# Supplementary Note: Sequential Mutation of a Nanobody Against a Bacillota Lysin Domain Protein

The target was a peptidoglycan-binding lysin domain protein from Bacillota; domains of this family are known for recognizing cell-wall glycans. The sequence used may represent one domain of a larger protein.

Target sequence: MSMLSFRKFPFKHSVPCPSGIYWEVSPGDTLYLIAKKLNIPLKKLLAANPDVDPRNLQIGSKICIPKVD

The site combined two helical patches with nearby loops. Tyr32, Leu33 and Lys36 lay on one helical stretch and Leu42, Lys43 and Leu46 on another, while Thr30, Asp53, Pro54 and Arg55 lay in loops. It therefore offered an aromatic ring, greasy side chains and several positive charges.

The binder was a nanobody, numbered sequentially along the chain shown rather than by an antibody scheme.

Starting nanobody: QVQLQESGGGLVQAGGSLRLSCATSTHISSFKAMAWFRQAPGKEREFVAVLYVEDDVTDYANSVKNRFTISRDNAKNTVYLQMNSLKPEDTAVYYCAANKNDRNHYRAGNYDNWGQGTQVTVSS

Its second and third binding loops (CDR2 and CDR3) supplied most of the modelled contacts, with Lys32 of CDR1 and the framework residue Phe47 at the margins. Each mutant was built on the best design so far, called the template. All structures and binding effects described here were computed, not measured, and may be mistaken.

## 1. Alanine in place of Arg103

Arg103 of the binder sat in CDR3, where it made only slight contact with Tyr32 and Leu33 of the target. The mutation removed a long, positively charged side chain. Benchmarked against the template, the alanine variant was predicted to rank higher for binding, and it became the new template. Ala103 still grazed the same two target residues, so the contacts did not explain the gain.

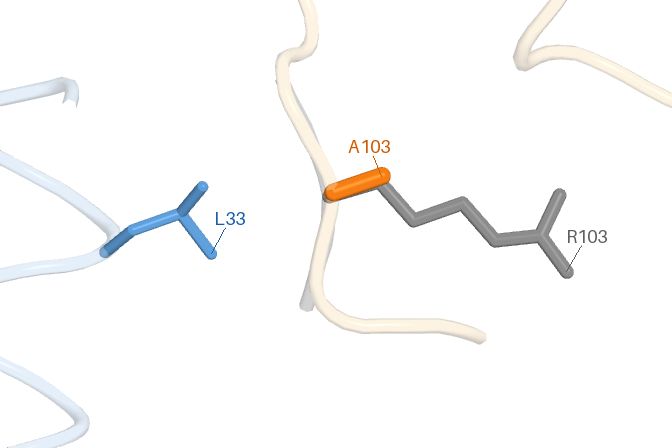
Close-up of alanine in place of Arg103 near target Leu33, with the old side chain in gray, the new one in orange and the target residue in blue. Dashes in these pictures mark polar contacts in a single prediction; the text counts only contacts that most of the models share.

## 2. Threonine in place of Asn104

Asn104, the next residue in CDR3, rested against Thr30 in a target loop. Threonine is also small and polar, but it lacks the amide group. Our calculations indicated that this mutation strongly disfavored complex formation with the target, and the template was kept. The mutant's binding arrangement could not be modelled with confidence, so its contacts are unknown; loss of the amide may have mattered.

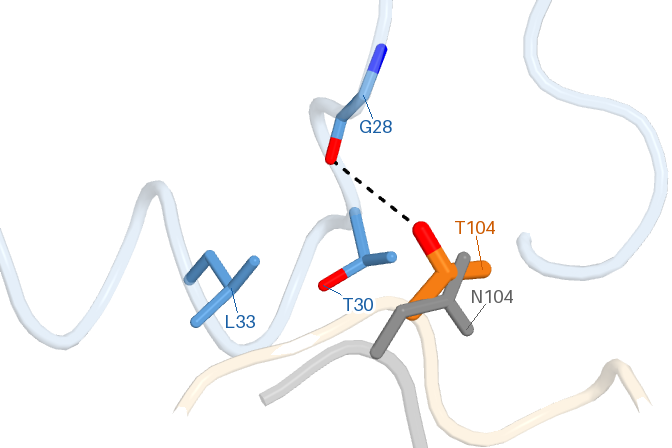
Close-up of threonine in place of Asn104, with target residues Gly28, Thr30 and Leu33.

## 3. Tyrosine in place of Asp102

Asp102 of CDR3 hydrogen-bonded to the target's Tyr32 and lay against both Tyr32 and Lys36. Tyrosine exchanged its compact negative charge for a large aromatic ring. Following the mutation, the target was predicted to be bound worse than by the template, which was retained. No reliable interface was obtained. A plausible reason is the loss of a negative charge beside the positively charged Lys36.

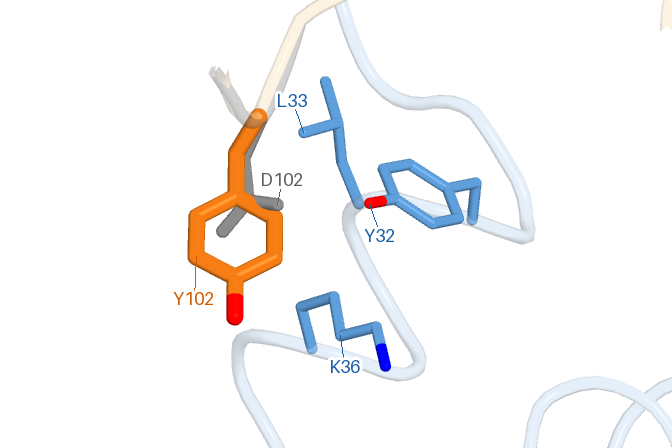
Close-up of tyrosine in place of Asp102, with target residues Tyr32, Leu33 and Lys36.

## 4. Arginine in place of Asp102

The same aspartate, with its hydrogen bond to Tyr32 and its contact with Lys36, was next replaced by a long, positively charged side chain. Benchmarked against the template, the arginine variant was predicted to rank far lower for binding, and it was not carried forward. Its contacts could not be assigned dependably. Charge reversal probably placed like charges together near Lys36.

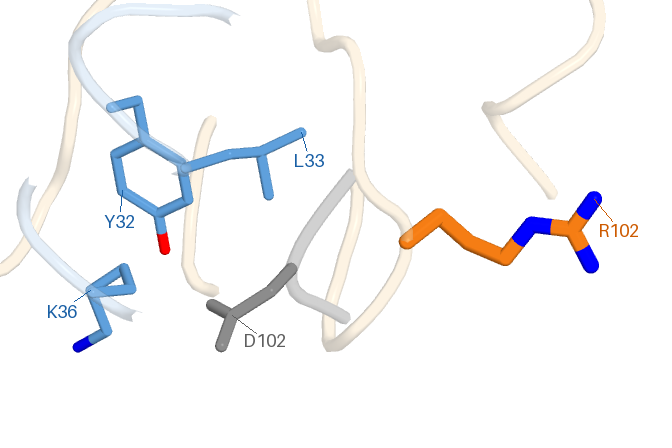
Arginine in place of Asp102, laid onto the earlier design's pose, with target residues Tyr32, Leu33 and Lys36.

## 5. Methionine in place of Lys32

Lys32 in CDR1 lay close to Lys36 of the target, a pairing of like charges. Methionine kept a long side chain but removed the charge. Our calculations indicated that the mutation disfavored complex formation with the target, so the template stood. The model of the mutant complex was too uncertain to interpret. Relief of the charge clash was evidently not enough, and the contacts did not show why.

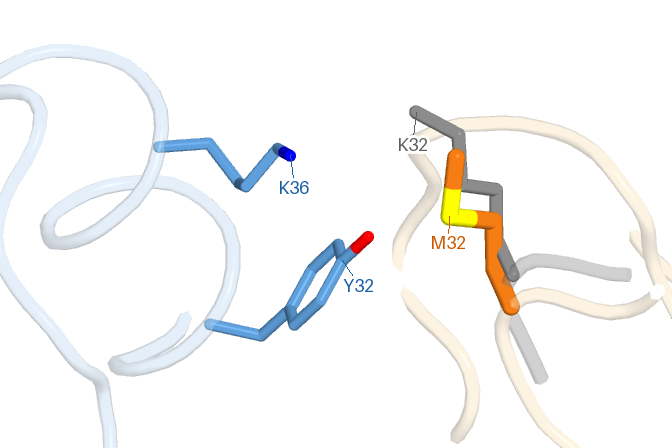
Close-up of methionine in place of Lys32, with target residues Tyr32 and Lys36.

## 6. Tryptophan in place of Tyr106

In the current template, Tyr106 of CDR3 lay against Thr30 and Arg55 in the target's loops. Tryptophan preserved aromatic character but was bulkier and lacked the hydroxyl group. Following the mutation, the target was predicted to be bound worse than by the template, which remained in place. The new contacts were not confidently resolved; the larger ring system may have suited the site poorly.

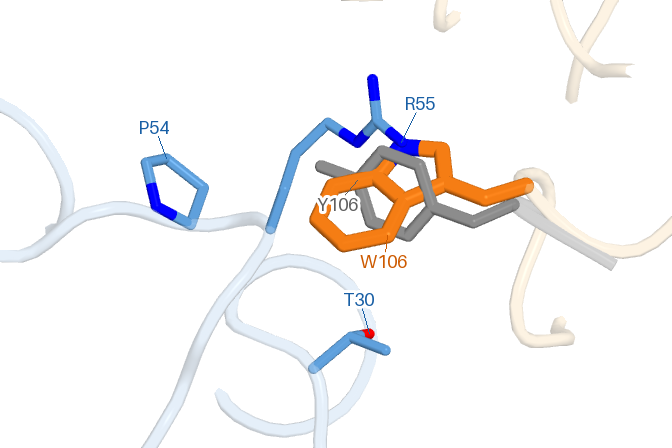
Close-up of tryptophan in place of Tyr106, with target residues Thr30, Pro54 and Arg55.

## 7. Leucine in place of Asp102

This mutation returned to Asp102, the hydrogen-bonding partner of Tyr32 and neighbor of Lys36, and substituted a greasy, uncharged side chain. Benchmarked against the template, the leucine variant was predicted to rank far lower for binding and was set aside. No trustworthy set of contacts emerged. Leucine could offer neither a side-chain hydrogen bond to Tyr32 nor a negative charge to Lys36.

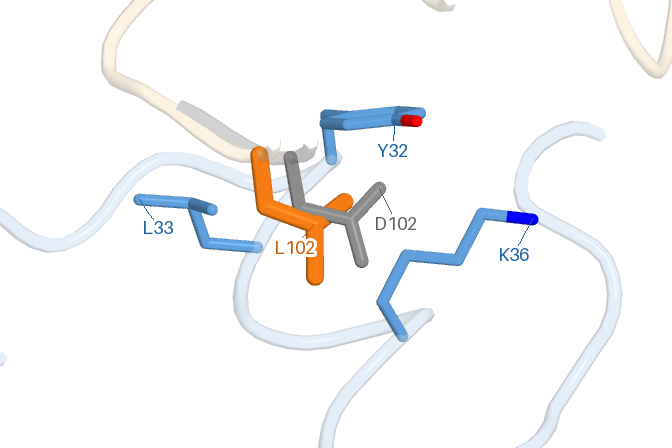
Close-up of leucine in place of Asp102, with target residues Tyr32, Leu33 and Lys36.

## 8. Alanine in place of Asp102

Here the side chain that met Tyr32 and Lys36 was cut back to a single methyl group. Our calculations indicated that the mutation strongly disfavored complex formation with the target, and the template was unchanged. Its interface remained unresolved. The likely cost was the loss of the aspartate's charged, hydrogen-bonding group.

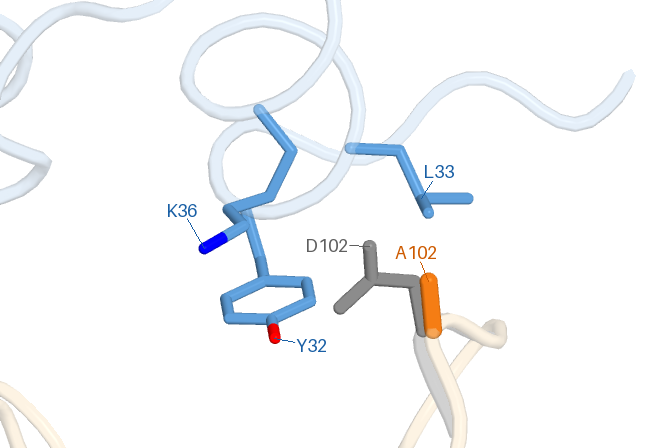
Alanine in place of Asp102, laid onto the earlier design's pose, with target residues Tyr32, Leu33 and Lys36.

## 9. Leucine in place of Lys32

Lys32, still near the like-charged Lys36, was exchanged for a shorter, greasy side chain. Following the mutation, the target was predicted to be bound worse than by the template, which was kept. The modelled complex gave no dependable contacts. As with methionine, removing the positive charge brought no predicted benefit, and the cause remained unclear.

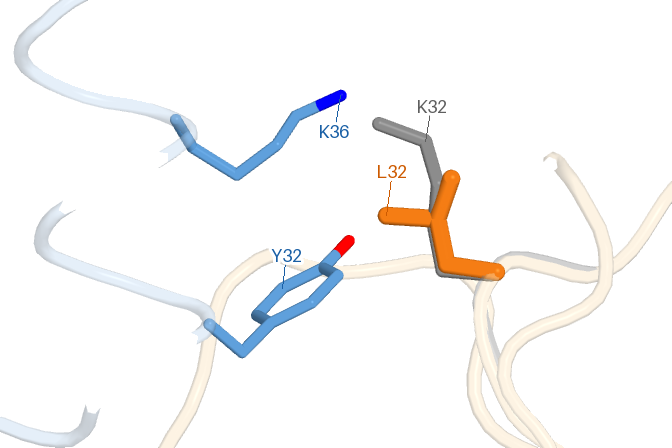
Leucine in place of Lys32, laid onto the earlier design's pose, with target residues Tyr32 and Lys36.

## 10. Glutamine in place of Asp102

Glutamine could still form hydrogen bonds where Asp102 had met Tyr32 and Lys36, but it was longer and carried no charge. Benchmarked against the template, the glutamine variant was predicted to rank far lower for binding, and it was not adopted. Its placement at the interface was too uncertain to describe. Polarity alone was apparently no substitute for the negative charge near Lys36.

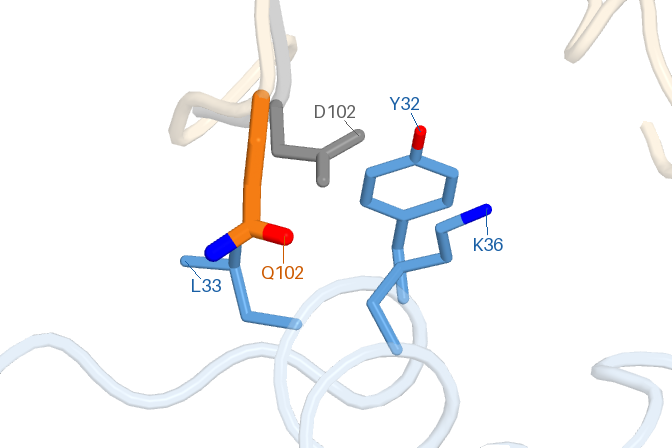
Glutamine in place of Asp102, laid onto the earlier design's pose, with target residues Tyr32, Leu33 and Lys36.

## 11. Arginine in place of Tyr106

The aromatic ring of Tyr106, which lay against the target's Thr30 and Arg55, was replaced by a flexible, positively charged chain. Our calculations indicated that the mutation strongly disfavored complex formation with the target, leaving the template as it was. A confident interface was again lacking. Repulsion between the new arginine and the target's Arg55 is a reasonable explanation.

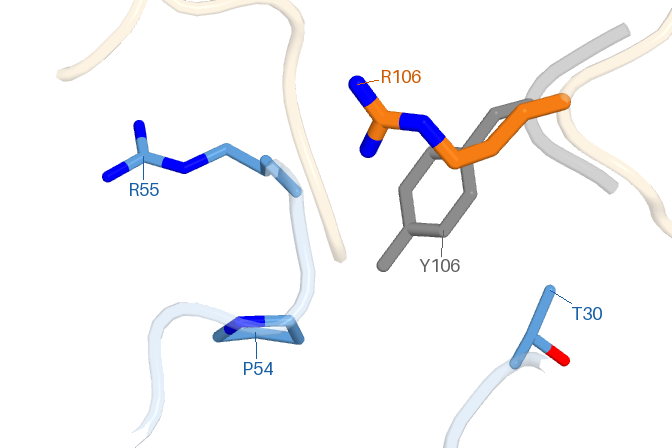
Close-up of arginine in place of Tyr106, with target residues Thr30, Pro54 and Arg55.

## 12. Phenylalanine in place of His105

His105 in CDR3 lay against the ring of the target's Tyr32. Phenylalanine retained an aromatic ring but made it fully nonpolar. Following the mutation, the target was predicted to be bound far better than by the template, and this mutant became the new one. Phe105 kept the contact with Tyr32. A greasier ring probably suited that aromatic neighbor better.

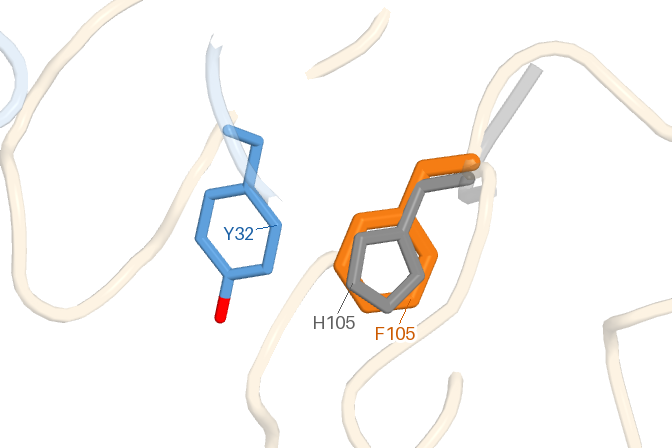
Close-up of phenylalanine in place of His105, with target residue Tyr32.

## 13. Lysine in place of Asn104

Asn104 still rested against the target's Thr30. Lysine replaced its short amide with a long, positively charged side chain. Benchmarked against the template, the lysine variant was predicted to rank far lower for binding, and the template was retained. Its contacts could not be established. The added length and charge may have been poorly accommodated where a compact, neutral side chain had been.

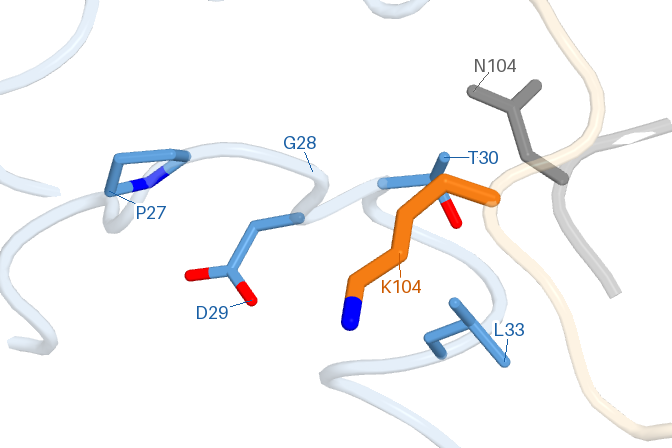
Close-up of lysine in place of Asn104, with target residues Pro27, Gly28, Asp29, Thr30 and Leu33.

## 14. Leucine in place of Val57

Val57 in CDR2 lay against the target's Leu42, Lys43 and Leu46. Leucine was slightly larger and equally greasy. Our calculations indicated that the mutation was roughly neutral toward complex formation with the target, and the template was not changed. Leu57 kept its contacts with Leu42 and Lys43 but not with Leu46. The similar nonpolar character probably accounts for the small effect.

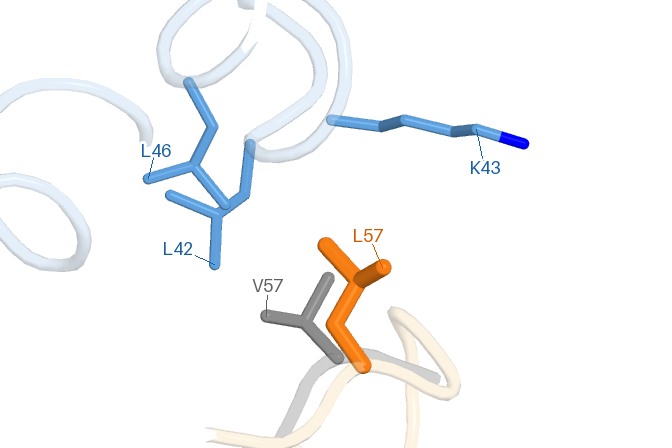
Close-up of leucine in place of Val57, with target residues Leu42, Lys43 and Leu46.

## 15. Methionine in place of Tyr52

Tyr52 of CDR2 touched both Tyr32 and Leu42 of the target. Methionine gave up the aromatic ring for a flexible, largely nonpolar chain. Following the mutation, the target was predicted to be bound about as well as by the template, which was kept. Met52 still lay against Tyr32 but no longer against Leu42, so retained nonpolar contact may have offset the loss.

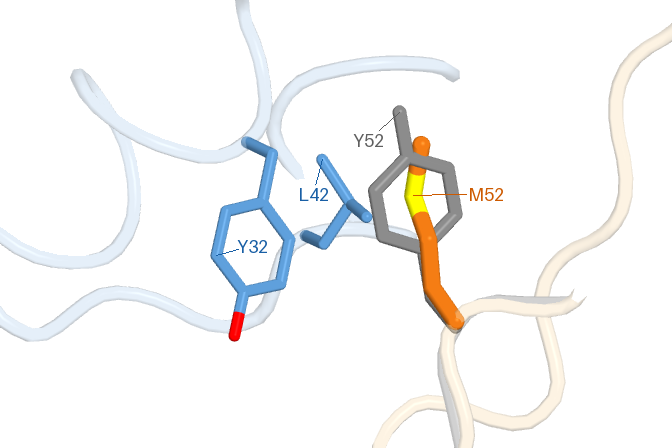
Close-up of methionine in place of Tyr52, with target residues Tyr32 and Leu42.

## 16. Proline in place of Lys32

In the current template, Lys32 only brushed the target's Tyr32. Proline removed the charge and introduced a rigid residue into CDR1. Benchmarked against the template, the proline variant was predicted to rank lower for binding, and it was not carried forward. Pro32 made the same slight contact, but a salt bridge between the binder's Glu54 and the target's Lys36 disappeared, which may explain the decline.

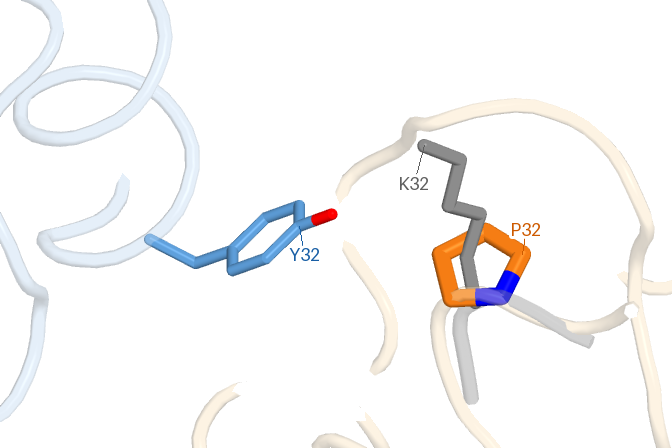
Close-up of proline in place of Lys32, with target residue Tyr32.

## 17. Tyrosine in place of Asp59

Asp59, in CDR2, made slight contact with Pro54 and Arg55 of the target. Tyrosine supplied a broad aromatic ring but no negative charge. Our calculations indicated that the mutation strongly disfavored complex formation with the target, so the template remained. The mutant interface was not defined with confidence. Losing a negative charge near Arg55 is one likely reason.

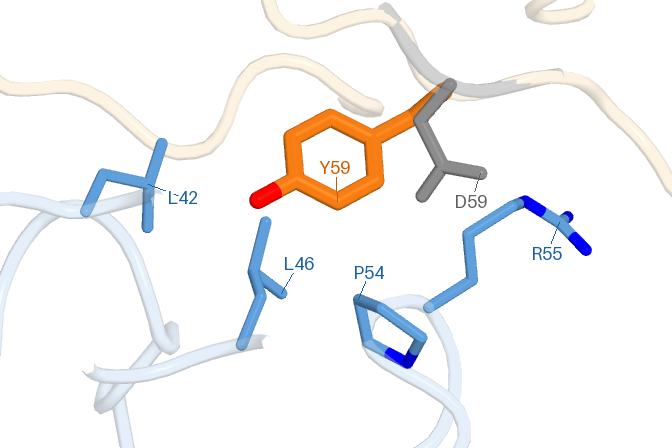
Tyrosine in place of Asp59, laid onto the earlier design's pose, with target residues Leu42, Leu46, Pro54 and Arg55.

## 18. Tryptophan in place of Asp59

The same lightly contacting aspartate was replaced by a still larger aromatic side chain. Following the mutation, the target was predicted to be bound far worse than by the template, which was again retained. No dependable contacts were available. Like tyrosine, tryptophan removed the negative charge near Arg55, and its bulk may have added to the problem.

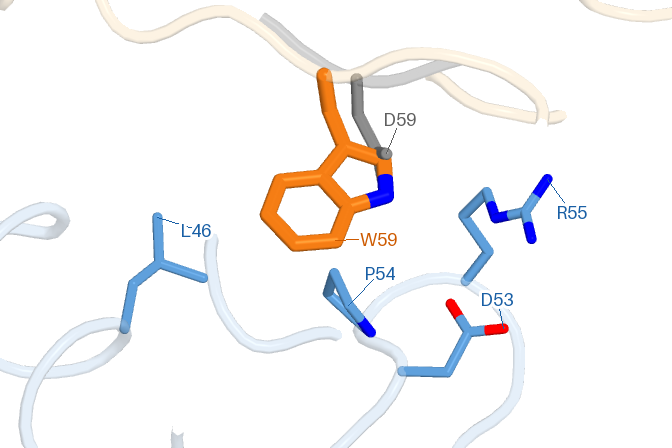
Close-up of tryptophan in place of Asp59, with target residues Leu46, Asp53, Pro54 and Arg55.

## 19. Glutamate in place of Asp59

Glutamate preserved the negative charge of Asp59, which had only grazed Pro54 and Arg55, and extended the side chain. Benchmarked against the template, the glutamate variant was predicted to rank higher for binding and replaced it. Glu59 now lay firmly against Pro54. Elsewhere, the Tyr106 side chain gained a hydrogen bond to the backbone of Pro54, while Val57 lost contact with Leu46. Greater reach with unchanged charge probably helped.

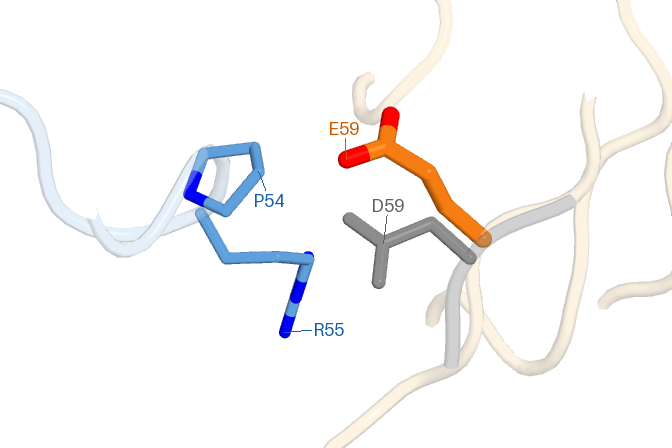
Close-up of glutamate in place of Asp59, with target residues Pro54 and Arg55.

## Final design

The last mutant was the best design overall. It combined alanine at 103, phenylalanine at 105 and glutamate at 59, and was predicted to bind far better than the starting nanobody.

Final nanobody: QVQLQESGGGLVQAGGSLRLSCATSTHISSFKAMAWFRQAPGKEREFVAVLYVEDDVTEYANSVKNRFTISRDNAKNTVYLQMNSLKPEDTAVYYCAANKNDANFYRAGNYDNWGQGTQVTVSS

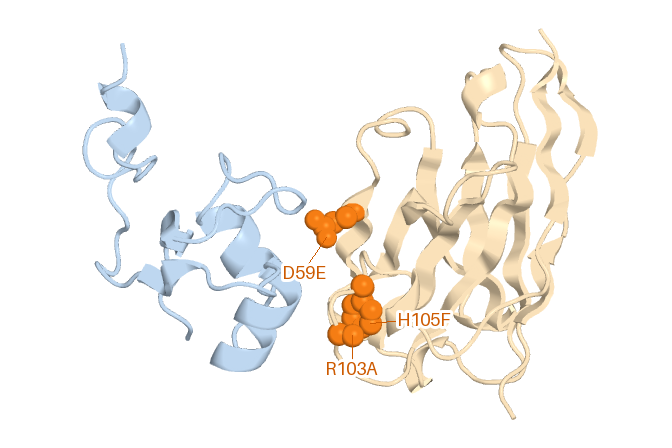
The whole final complex, with the target in pale blue, the binder in pale orange and the side chains that differ from the start as orange spheres.

## What this target wants from a binder

The predictions favored a negative charge at binder position 102, beside Tyr32 and Lys36: all five replacements tested there lacked it, and all were ranked lower. Nearby, Glu54 and Asp55 formed salt bridges with Lys36 in the final model, although neither was varied. At position 105, a nonpolar aromatic ring was favored against Tyr32.

Around the target's loops, asparagine was favored at 104 beside Thr30, over both threonine and lysine. Tyrosine was favored at 106, where a bulkier ring was predicted to be worse and a positive charge near Arg55 much worse. At 59, the longer acid was preferred, while large uncharged aromatics were strongly disfavored.

Positions 52 and 57 needed mainly nonpolar contact and each tolerated the one substitution tried. Lysine remained the best choice tested at 32 despite its proximity to Lys36, for reasons the models left unclear. Alanine was preferred to arginine at 103, also without a clear structural cause. Overall, the predictions advise against giving up the acids at 102 and 59, or adding positive charge at 102, 104 or 106.